# Antibody variants against a PadR family transcriptional regulator from Bacillota

Target (residues written without a prefix): MSTSQMLKGILEGCLLAIISEGEIYGYEMSEKLAKYGFTMASEGSIYPLLIRMQKEGLITSVMKESPSGPKRKYYTLTEKGEEVT

Starting Fv (heavy chain H: and light chain L:, each numbered sequentially): VH: QVQLQQSGPRLVRPSQTLSLTCAISGDSISSRTVAWSWIRQSPSRGLEWLGRTDVGRSGRNDYAVSVKSRITVNPDTSRNQFTLQLNSVTPEDTALYYCARIGYGDIDDGLPFLDYWGQGTLVTVSS VL: QSALTQPASVSGSPGQSITISCTGTSSDDDDVLVVNWYQQHPDKAPKVLLYETSKRPSGVSSRFSGSKSGNTASLTISGLQAEDQADYHCSSYDLFGQLVFGGGTKLTVL

Predicted structure:
């Protein structure tokens, strides 16, 4: 078991826990991760994990308008995702 | 219309600091939708991302592990430019250096890619 | 070395379609590879062709398309033209989200 595989699993677990607290988008997730000490995790590391979790049926997403111009993708748990957390 | 213009010395001696500047036109370094980065290219290692600054986004700098102990990327908002400093260079740092803008596509926090590049500066590290 | 593997070279004739592959090294069994593609002519800076595997920025010809299957992404160039002769680089992300590049593929138009 590699160090990178362990870190990936920890990040995934943290993201599921964060999403379980309510609807959230990528920047907010990064800020919460940084607040808990994962200051090295960026959008580029988070987004591939979110894609995998969505493909596994753990989370779902919707696009919403944003004040900054580009749309934001918001994530919530599915029933399957709630069972895992 | 976005243009990145590089400047800086082409020859640096071993153990010195490599310094390059990237001047931005057609966009603002403080844009909330992009970030700014340095990349280098060599025959032995190909393209190698070095680091970024995102003044208008998270405000955090991010550096590649291979150079993290030696690199600084500094924004200069008053001149609409940013710099690369690479300390303690060796001949293995000889490369073609590029600055580039990081875009995120149609999503505010999408995946980064390099949508505009500077012209490149060949830097030779030699005695 | 690169976490992304590309063939060193490919070739094709004008009017043909060619495909350049980009394969990730993965210890995981899921299908999350996302790549960007860049074209680089000799003595020029790279230029983005595709992002998020298949999306084309404004101004990039529809002759360039991208796809993926499992751990392999593909750039397809249809209606090959002489000016397509260049180096092609794929890039993706490491675990910390930092950009990583493949070794590049030299396309020769015969």
């Amino acid at each position: 078991m590699s160090t990178s595989q362990m870190l990936k699993g920890i990040l995934e677990g943290c993201l599921l826990a964060i999403i379980s607290e309510g609807e959230i988008y990528g920047y907010e997730m990064s800020e919460k991760l940084a607040k808990y000490g994962f200051t090295m995790a960026s959008e580029g590391s988070i987004y591939p994990l979110l894609i995998r979790m969505q493909k596994e049926g753990l989370i779902t997403s919707v696009m919403k308008e944003s004040p900054s111009g580009p749309k934001r993708k918001y994530y919530t748990l599915t029933e399957k995702g709630e069972e895992v957390t | 219309q976005v243009q990145l213009q590089q400047s800086g010395p082409r020859l640096v001696r071993p153990s010195q600091t490599l310094s390059l500047t990237c001047a931005i036109s057609g966009d603002s370094i403080s844009s909330r939708t992009v970030a700014w980065s340095w990349i280098r290219q060599s025959p032995s290692r190909g393209l190698e991302w070095l680091g970024r600054t995102d003044v208008g986004r998270s405000g955090r700098n991010d550096y590649a592990v291979s150079v993290k102990s030696r690199i600084t990327v500094n924004p200069d908002t008053s001149r609409n430019q940013f710099t690369l400093q690479l300390n303690s260079v060796t001949p293995e740092d000889t490369a073609l250096y590029y600055c580039a803008r990081i875009g995120y596509g149609d999503i505010d926090d999408g995946l980064p890619f390099l949508d505009y590049w500077g012209q490149g500066t060949l830097v030779t590290v030699s005695s | 070395q690169s976490a992304l593997t590309q063939p060193a070279s490919v070739s094709g004739s004008p009017g043909q379609s060619i495909t350049i592959s980009c394969t990730g090294t993965s210890s995981d069994d899921d299908d999350v590879l996302v790549v960007n593609w860049y074209q680089q002519h000799p003595d020029k800076a790279p230029k983005v062709l595709l992002y998020e595997t298949s999306k084309r920025p404004s101004g990039v010809s529809s002759r360039f398309s991208g796809s993926k299957s499992g751990n392999t992404a593909s750039l397809t160039i249809s209606g090959l033209q002489a000016e397509d002769q260049a180096d092609y680089h794929c890039s993706s992300y490491d675990l910390f989200g930092q950009l990583v590049f493949g070794g590049g593929t030299k396309l020769t138009v015969l």

All structures and outcomes here are a structural model's predictions, plausible but untested by experiment.

## CDR-H3 and the light-chain loops

Q: In round 1, what does H:Y104R/L:V32D do?

A: The pair is predicted to stabilize the complex greatly, and becomes the parent for further edits. The start has no reliable placement on the target. Now H:R104 forms a salt bridge with E43, while L:D32 pairs with K8 and R52 and touches P48. Complementary charge probably explains the gain, though neither edit is tested alone.

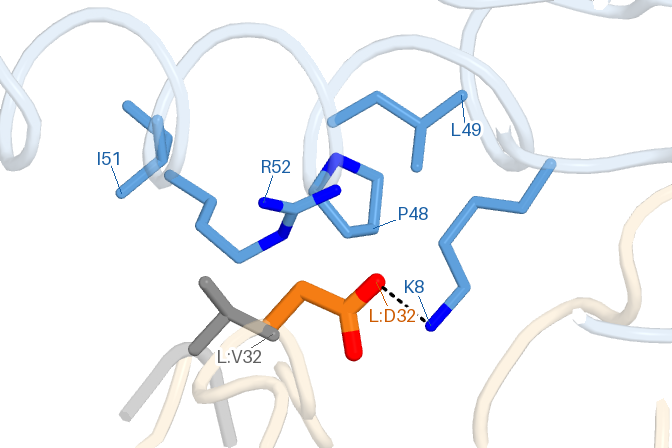
L:V32D near K8, P48 and R52, with the old side chain gray, the new one orange and target residues blue. Dashes in these pictures mark polar contacts in a single prediction; the description keeps to bonds found in a majority of the models.

Q: How does L:F96I fare in round 2?

A: It is predicted to be harmless but no better, so the parent stays. Phenylalanine touches L7 and M40, whereas isoleucine reaches only M40, suggesting that the ring is dispensable.

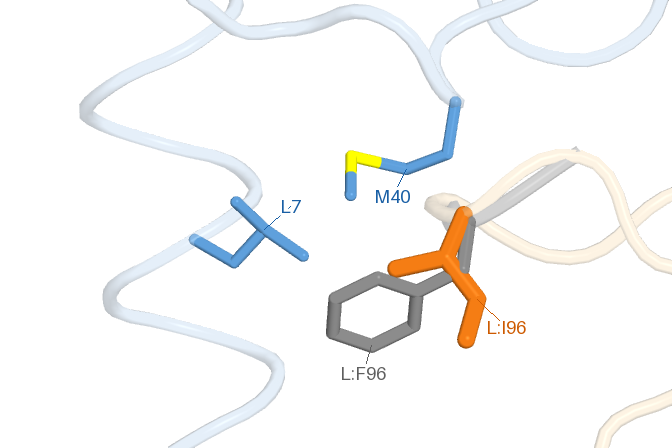
L:F96I beside L7 and M40.

Q: Round 3 adds a methyl group with H:G110A. What follows?

A: Affinity is expected to fall, and the edit is dropped. Glycine grazes Y47, while alanine makes no lasting contact. Nearby, H:I107 loses K73 and H:D109 loses G26, despite gains elsewhere at P70 and R72. Glycine may permit a loop shape that alanine disfavors.

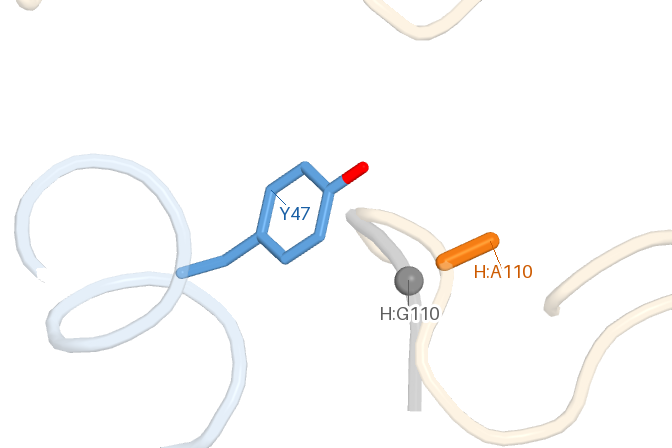
H:G110A beside Y47.

Q: What comes of H:D106G/L:L95G in round 4?

A: This pair is predicted to be very harmful and is set aside. L:L95 nestles against L7, K8, L11 and L49, whereas glycine only skims the target. H:106 has little contact before or after. Lost hydrophobic packing is the likelier cause, but the edits are not separated.

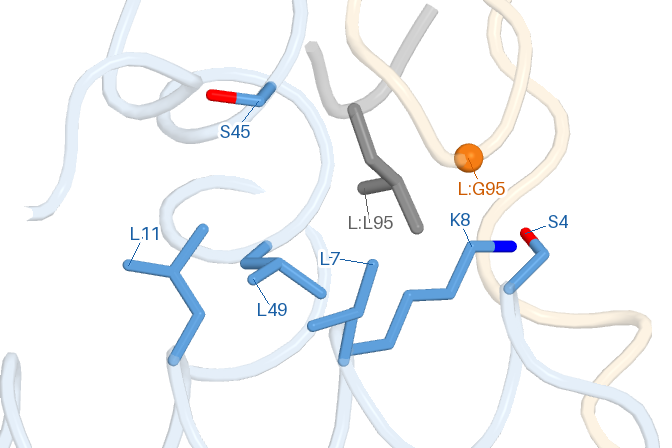
L:L95G facing L7, K8, L11 and L49.

Q: And H:P112Q/L:D31W in round 5?

A: The edits are predicted to destabilize the complex, so the parent stands. Tryptophan rests against K8 instead of bridging to K55, and L:D32 switches from K8 to K55. Glutamine loses proline's faint contact with G44. Either lost charge or a looser CDR-H3 could be responsible.

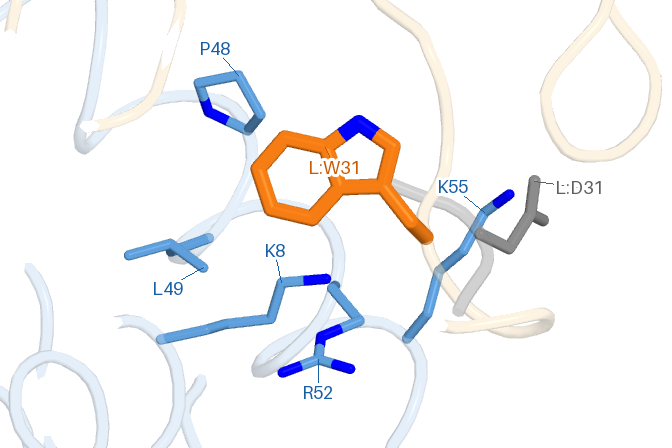
L:D31W near K8, R52 and K55.

## CDR-H3 along the target's helix and loop

Q: Round 6 tries H:L111G. With what effect?

A: It is expected to reduce affinity sharply and is not kept. Leucine covers G44, Y47 and P48, but glycine merely brushes Y47. The binder shifts, losing the salt bridge from H:R60 to E31. A bulky side chain on this helix seems to anchor the arrangement.

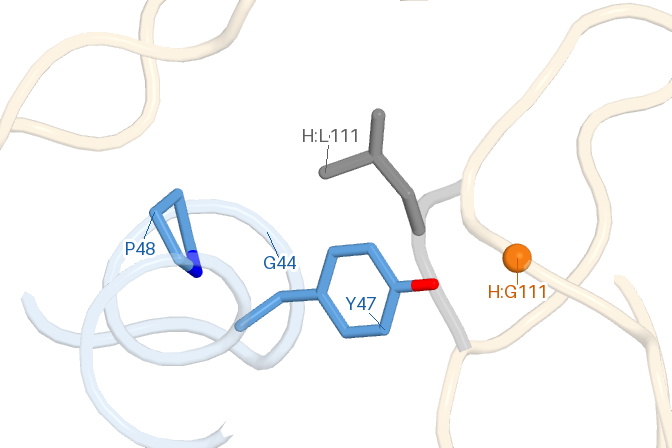
H:L111G over G44, Y47 and P48.

Q: What happens in round 7, when H:D108E lengthens an acidic side chain?

A: The edit is predicted to be helpful and joins the parent. Glutamate preserves the packing against P70 and R72 and the backbone hydrogen bond with K71. It adds a hydrogen bond to S66 and a salt bridge with R72, probably because the extra methylene makes them easier to reach.

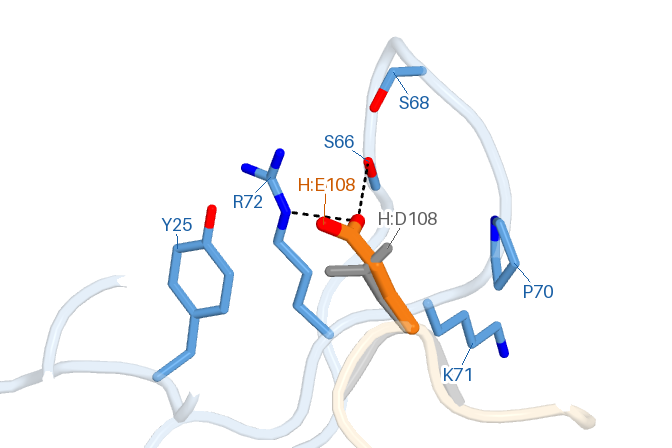
H:D108E beside S66, P70, K71 and R72.

Q: How does round 8's H:I107L/H:E108D/L:Y93P/L:F96N compare?

A: Strong destabilization is predicted, and the parent is retained. H:L107 keeps M63 but loses K73, while H:D108 loses S66 yet still pairs with R72. L:N96 only grazes L7 and M40. L:P93 still touches G44, but neighboring L:D94 loses its hydrogen bond to S45, perhaps because proline distorts the backbone. No single edit can be blamed.

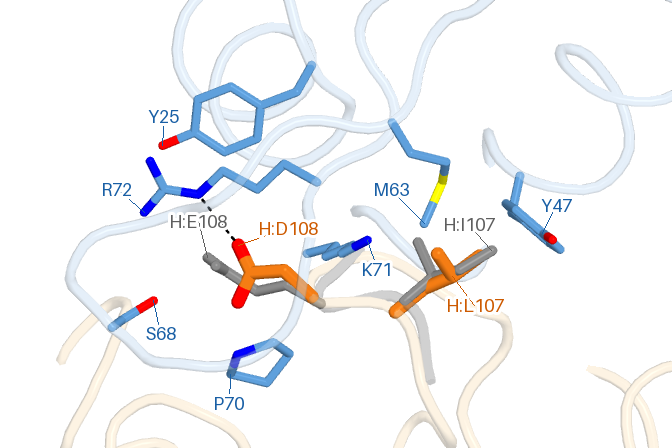
H:E108D and H:I107L near M63, P70, K71 and R72.

## Around target G44, Y47 and P48

Q: What does L:S26N/L:Y93K do in round 9?

A: A large loss of affinity is expected, so neither edit is kept. In the parent, L:S26 has no stable contact and L:Y93 lies against G44. The variant cannot be placed reliably, leaving no new contacts to explain the result. Lysine may be a poor substitute for the ring.

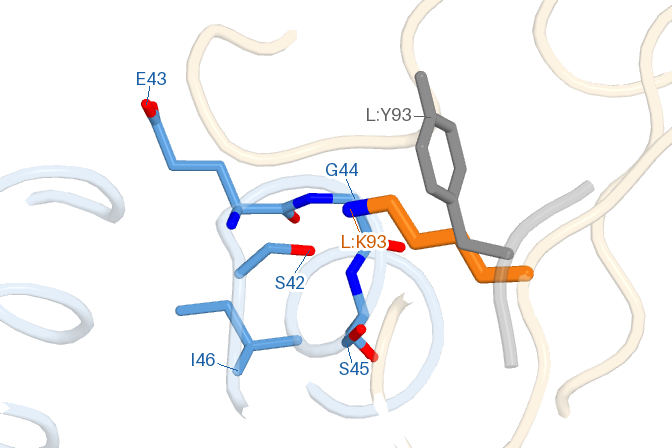
L:Y93K, overlaid on the parent's pose, near E43, G44 and S45.

Q: Round 10 brings H:L111T/L:D31I. What results?

A: The combination is predicted to be harmful and is discarded. Threonine retains only a light touch on Y47. Isoleucine trades the K55 salt bridge for contact with K8, and L:D32 again turns to K55. Lost bulk and lost charge may both contribute.

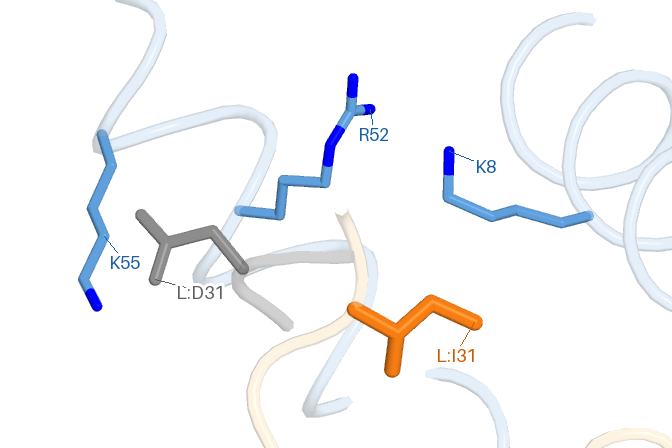
L:D31I near K8, R52 and K55.

Q: What about H:I107E/H:L111Y/L:V34L/L:F96I in round 11?

A: Together they are expected to enhance affinity, and all four enter the parent. H:E107 still touches M63 and now forms a salt bridge with K73 and a hydrogen bond to Y47. H:Y111 covers G44, Y47 and P48, as leucine did. L:L34 reaches Y47 as well as P48, and L:I96 keeps only M40. Since L:F96I alone made little difference, charge pairing and fuller packing from the other edits plausibly supply the gain.

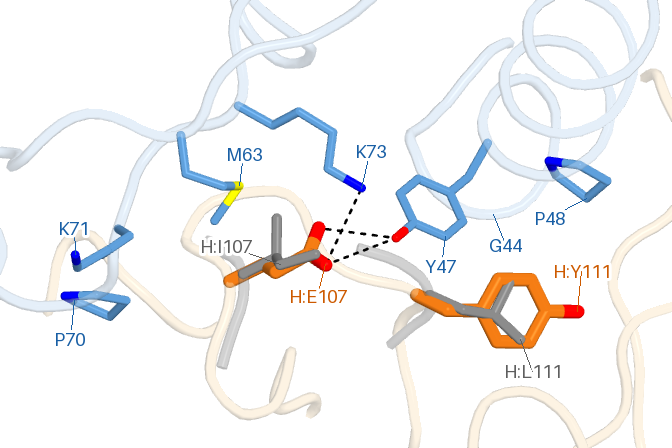
H:I107E and H:L111Y among G44, Y47, P48, M63 and K73.

## Around target E43 and the first helix

Q: In round 12, how does H:R52Q/H:R104P/L:D31T/L:L95N fare?

A: It is predicted to destabilize the complex severely, leaving the parent in place. H:P104 loses the E43 salt bridge, and L:T31 exchanges the K55 bridge for a hydrogen bond to K8. Polar L:N95 gives up packing against L7 and K8, while H:Q52 loses a marginal contact with S42. These losses may add up, but their shares are unknown.

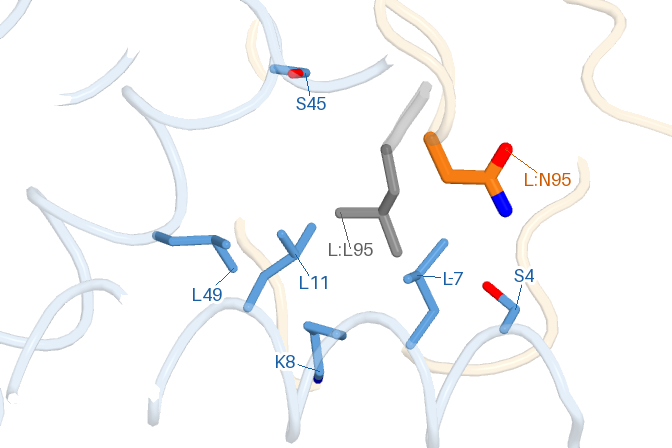
L:L95N facing S4, L7, K8 and L11.

Q: Round 13 removes a charge with H:D106A. What changes?

A: Predicted affinity stays about the same, and the parent is unchanged. Both side chains only brush P70 and K71. The bridge from L:D31 to K55 also disappears, so it may not be essential. Tolerance here points further toward L:L95G as the problem in round 4, although alanine is not glycine.

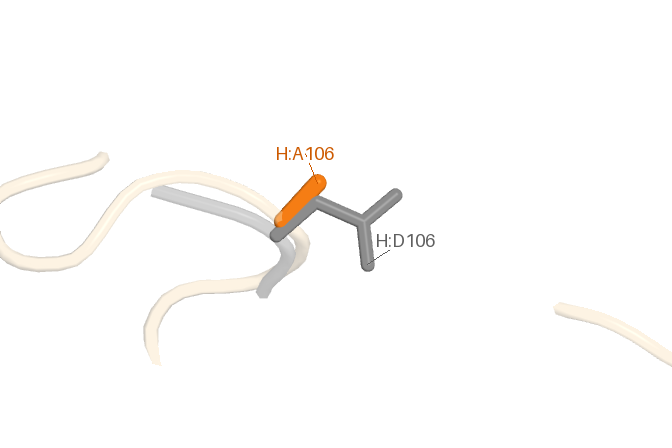
H:D106A, with no target residue near enough to draw.

Q: What does H:D109F do in round 14?

A: It is expected to reduce affinity and is dropped. Aspartate hydrogen-bonds to the backbone of G26 and Y27, despite sitting near the like charge of E43. Phenylalanine touches more residues, including I46 and Y47, but loses those bonds, and H:E107 leaves M63. The hydrogen bonds appear to be worth more than the added packing.

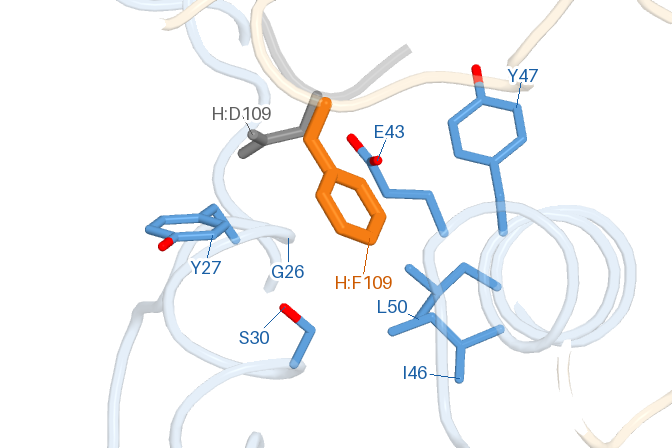
H:D109F among G26, Y27, E43, I46 and Y47.

Q: And L:G97I in round 15?

A: This edit is predicted to be harmful, so the parent remains. Glycine's backbone hydrogen-bonds to S45, whereas isoleucine makes no persistent contact. H:Y111 also loses P48, and H:P112 loses E43. The branched side chain may disturb both third loops.

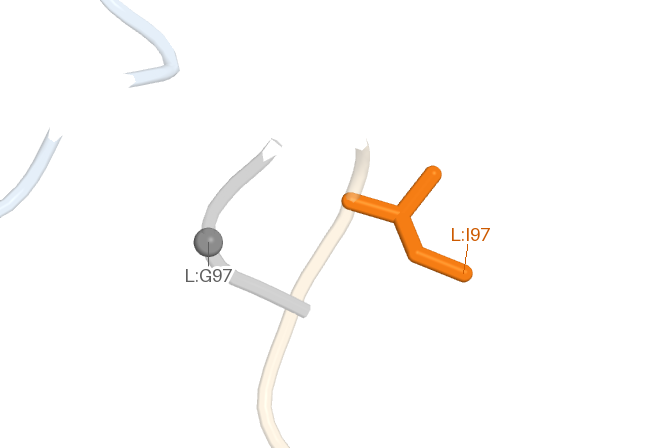
L:G97I, with the parent overlaid on the new pose and no target residue near enough to draw.

## The whole interface

The best design comes from round 11 and is predicted to form a far more stable complex than the start. It carries H:Y104R/H:I107E/H:D108E/H:L111Y and L:V32D/L:V34L/L:F96I.

Final sequence: VH: QVQLQQSGPRLVRPSQTLSLTCAISGDSISSRTVAWSWIRQSPSRGLEWLGRTDVGRSGRNDYAVSVKSRITVNPDTSRNQFTLQLNSVTPEDTALYYCARIGRGDEEDGYPFLDYWGQGTLVTVSS VL: QSALTQPASVSGSPGQSITISCTGTSSDDDDDLLVNWYQQHPDKAPKVLLYETSKRPSGVSSRFSGSKSGNTASLTISGLQAEDQADYHCSSYDLIGQLVFGGGTKLTVL

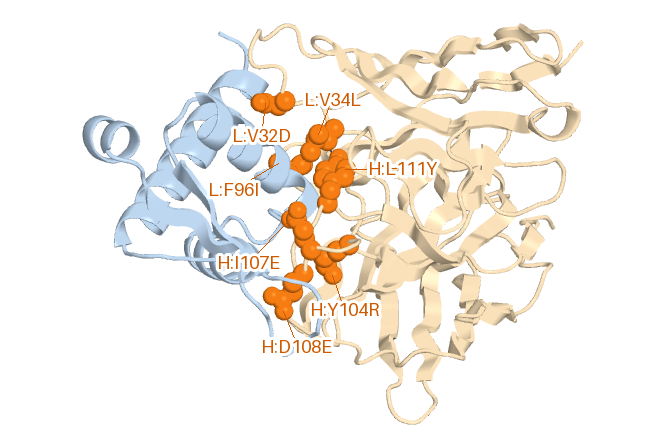
The final complex, with the target pale blue, the binder pale orange and side chains that differ from the start as orange spheres.

The predictions favor matched charges around a packed center. Arginines at H:57 and H:104 meet E43, and H:R60 meets E31. Glutamates at H:107 and H:108 pair with K73 and R72, while aspartates at L:30 to L:32 face K8, R52 and K55.

For packing, they favor leucine or tyrosine at H:111 over G44, Y47 and P48, with L:L34 and L:Y93 alongside. Leucine suits L:95 against L7 and K8, and either phenylalanine or isoleucine suits L:96 against M40. H:109 is best left as aspartate, bonded to the target's backbone, while H:106 tolerates alanine.

They disfavor shrinking H:111, enlarging H:G110 or L:G97, and putting phenylalanine at H:109. With less certainty, because the edits come in combinations, they also disfavor replacing L:Y93 or L:L95, or removing the charge of H:R104 or L:D31.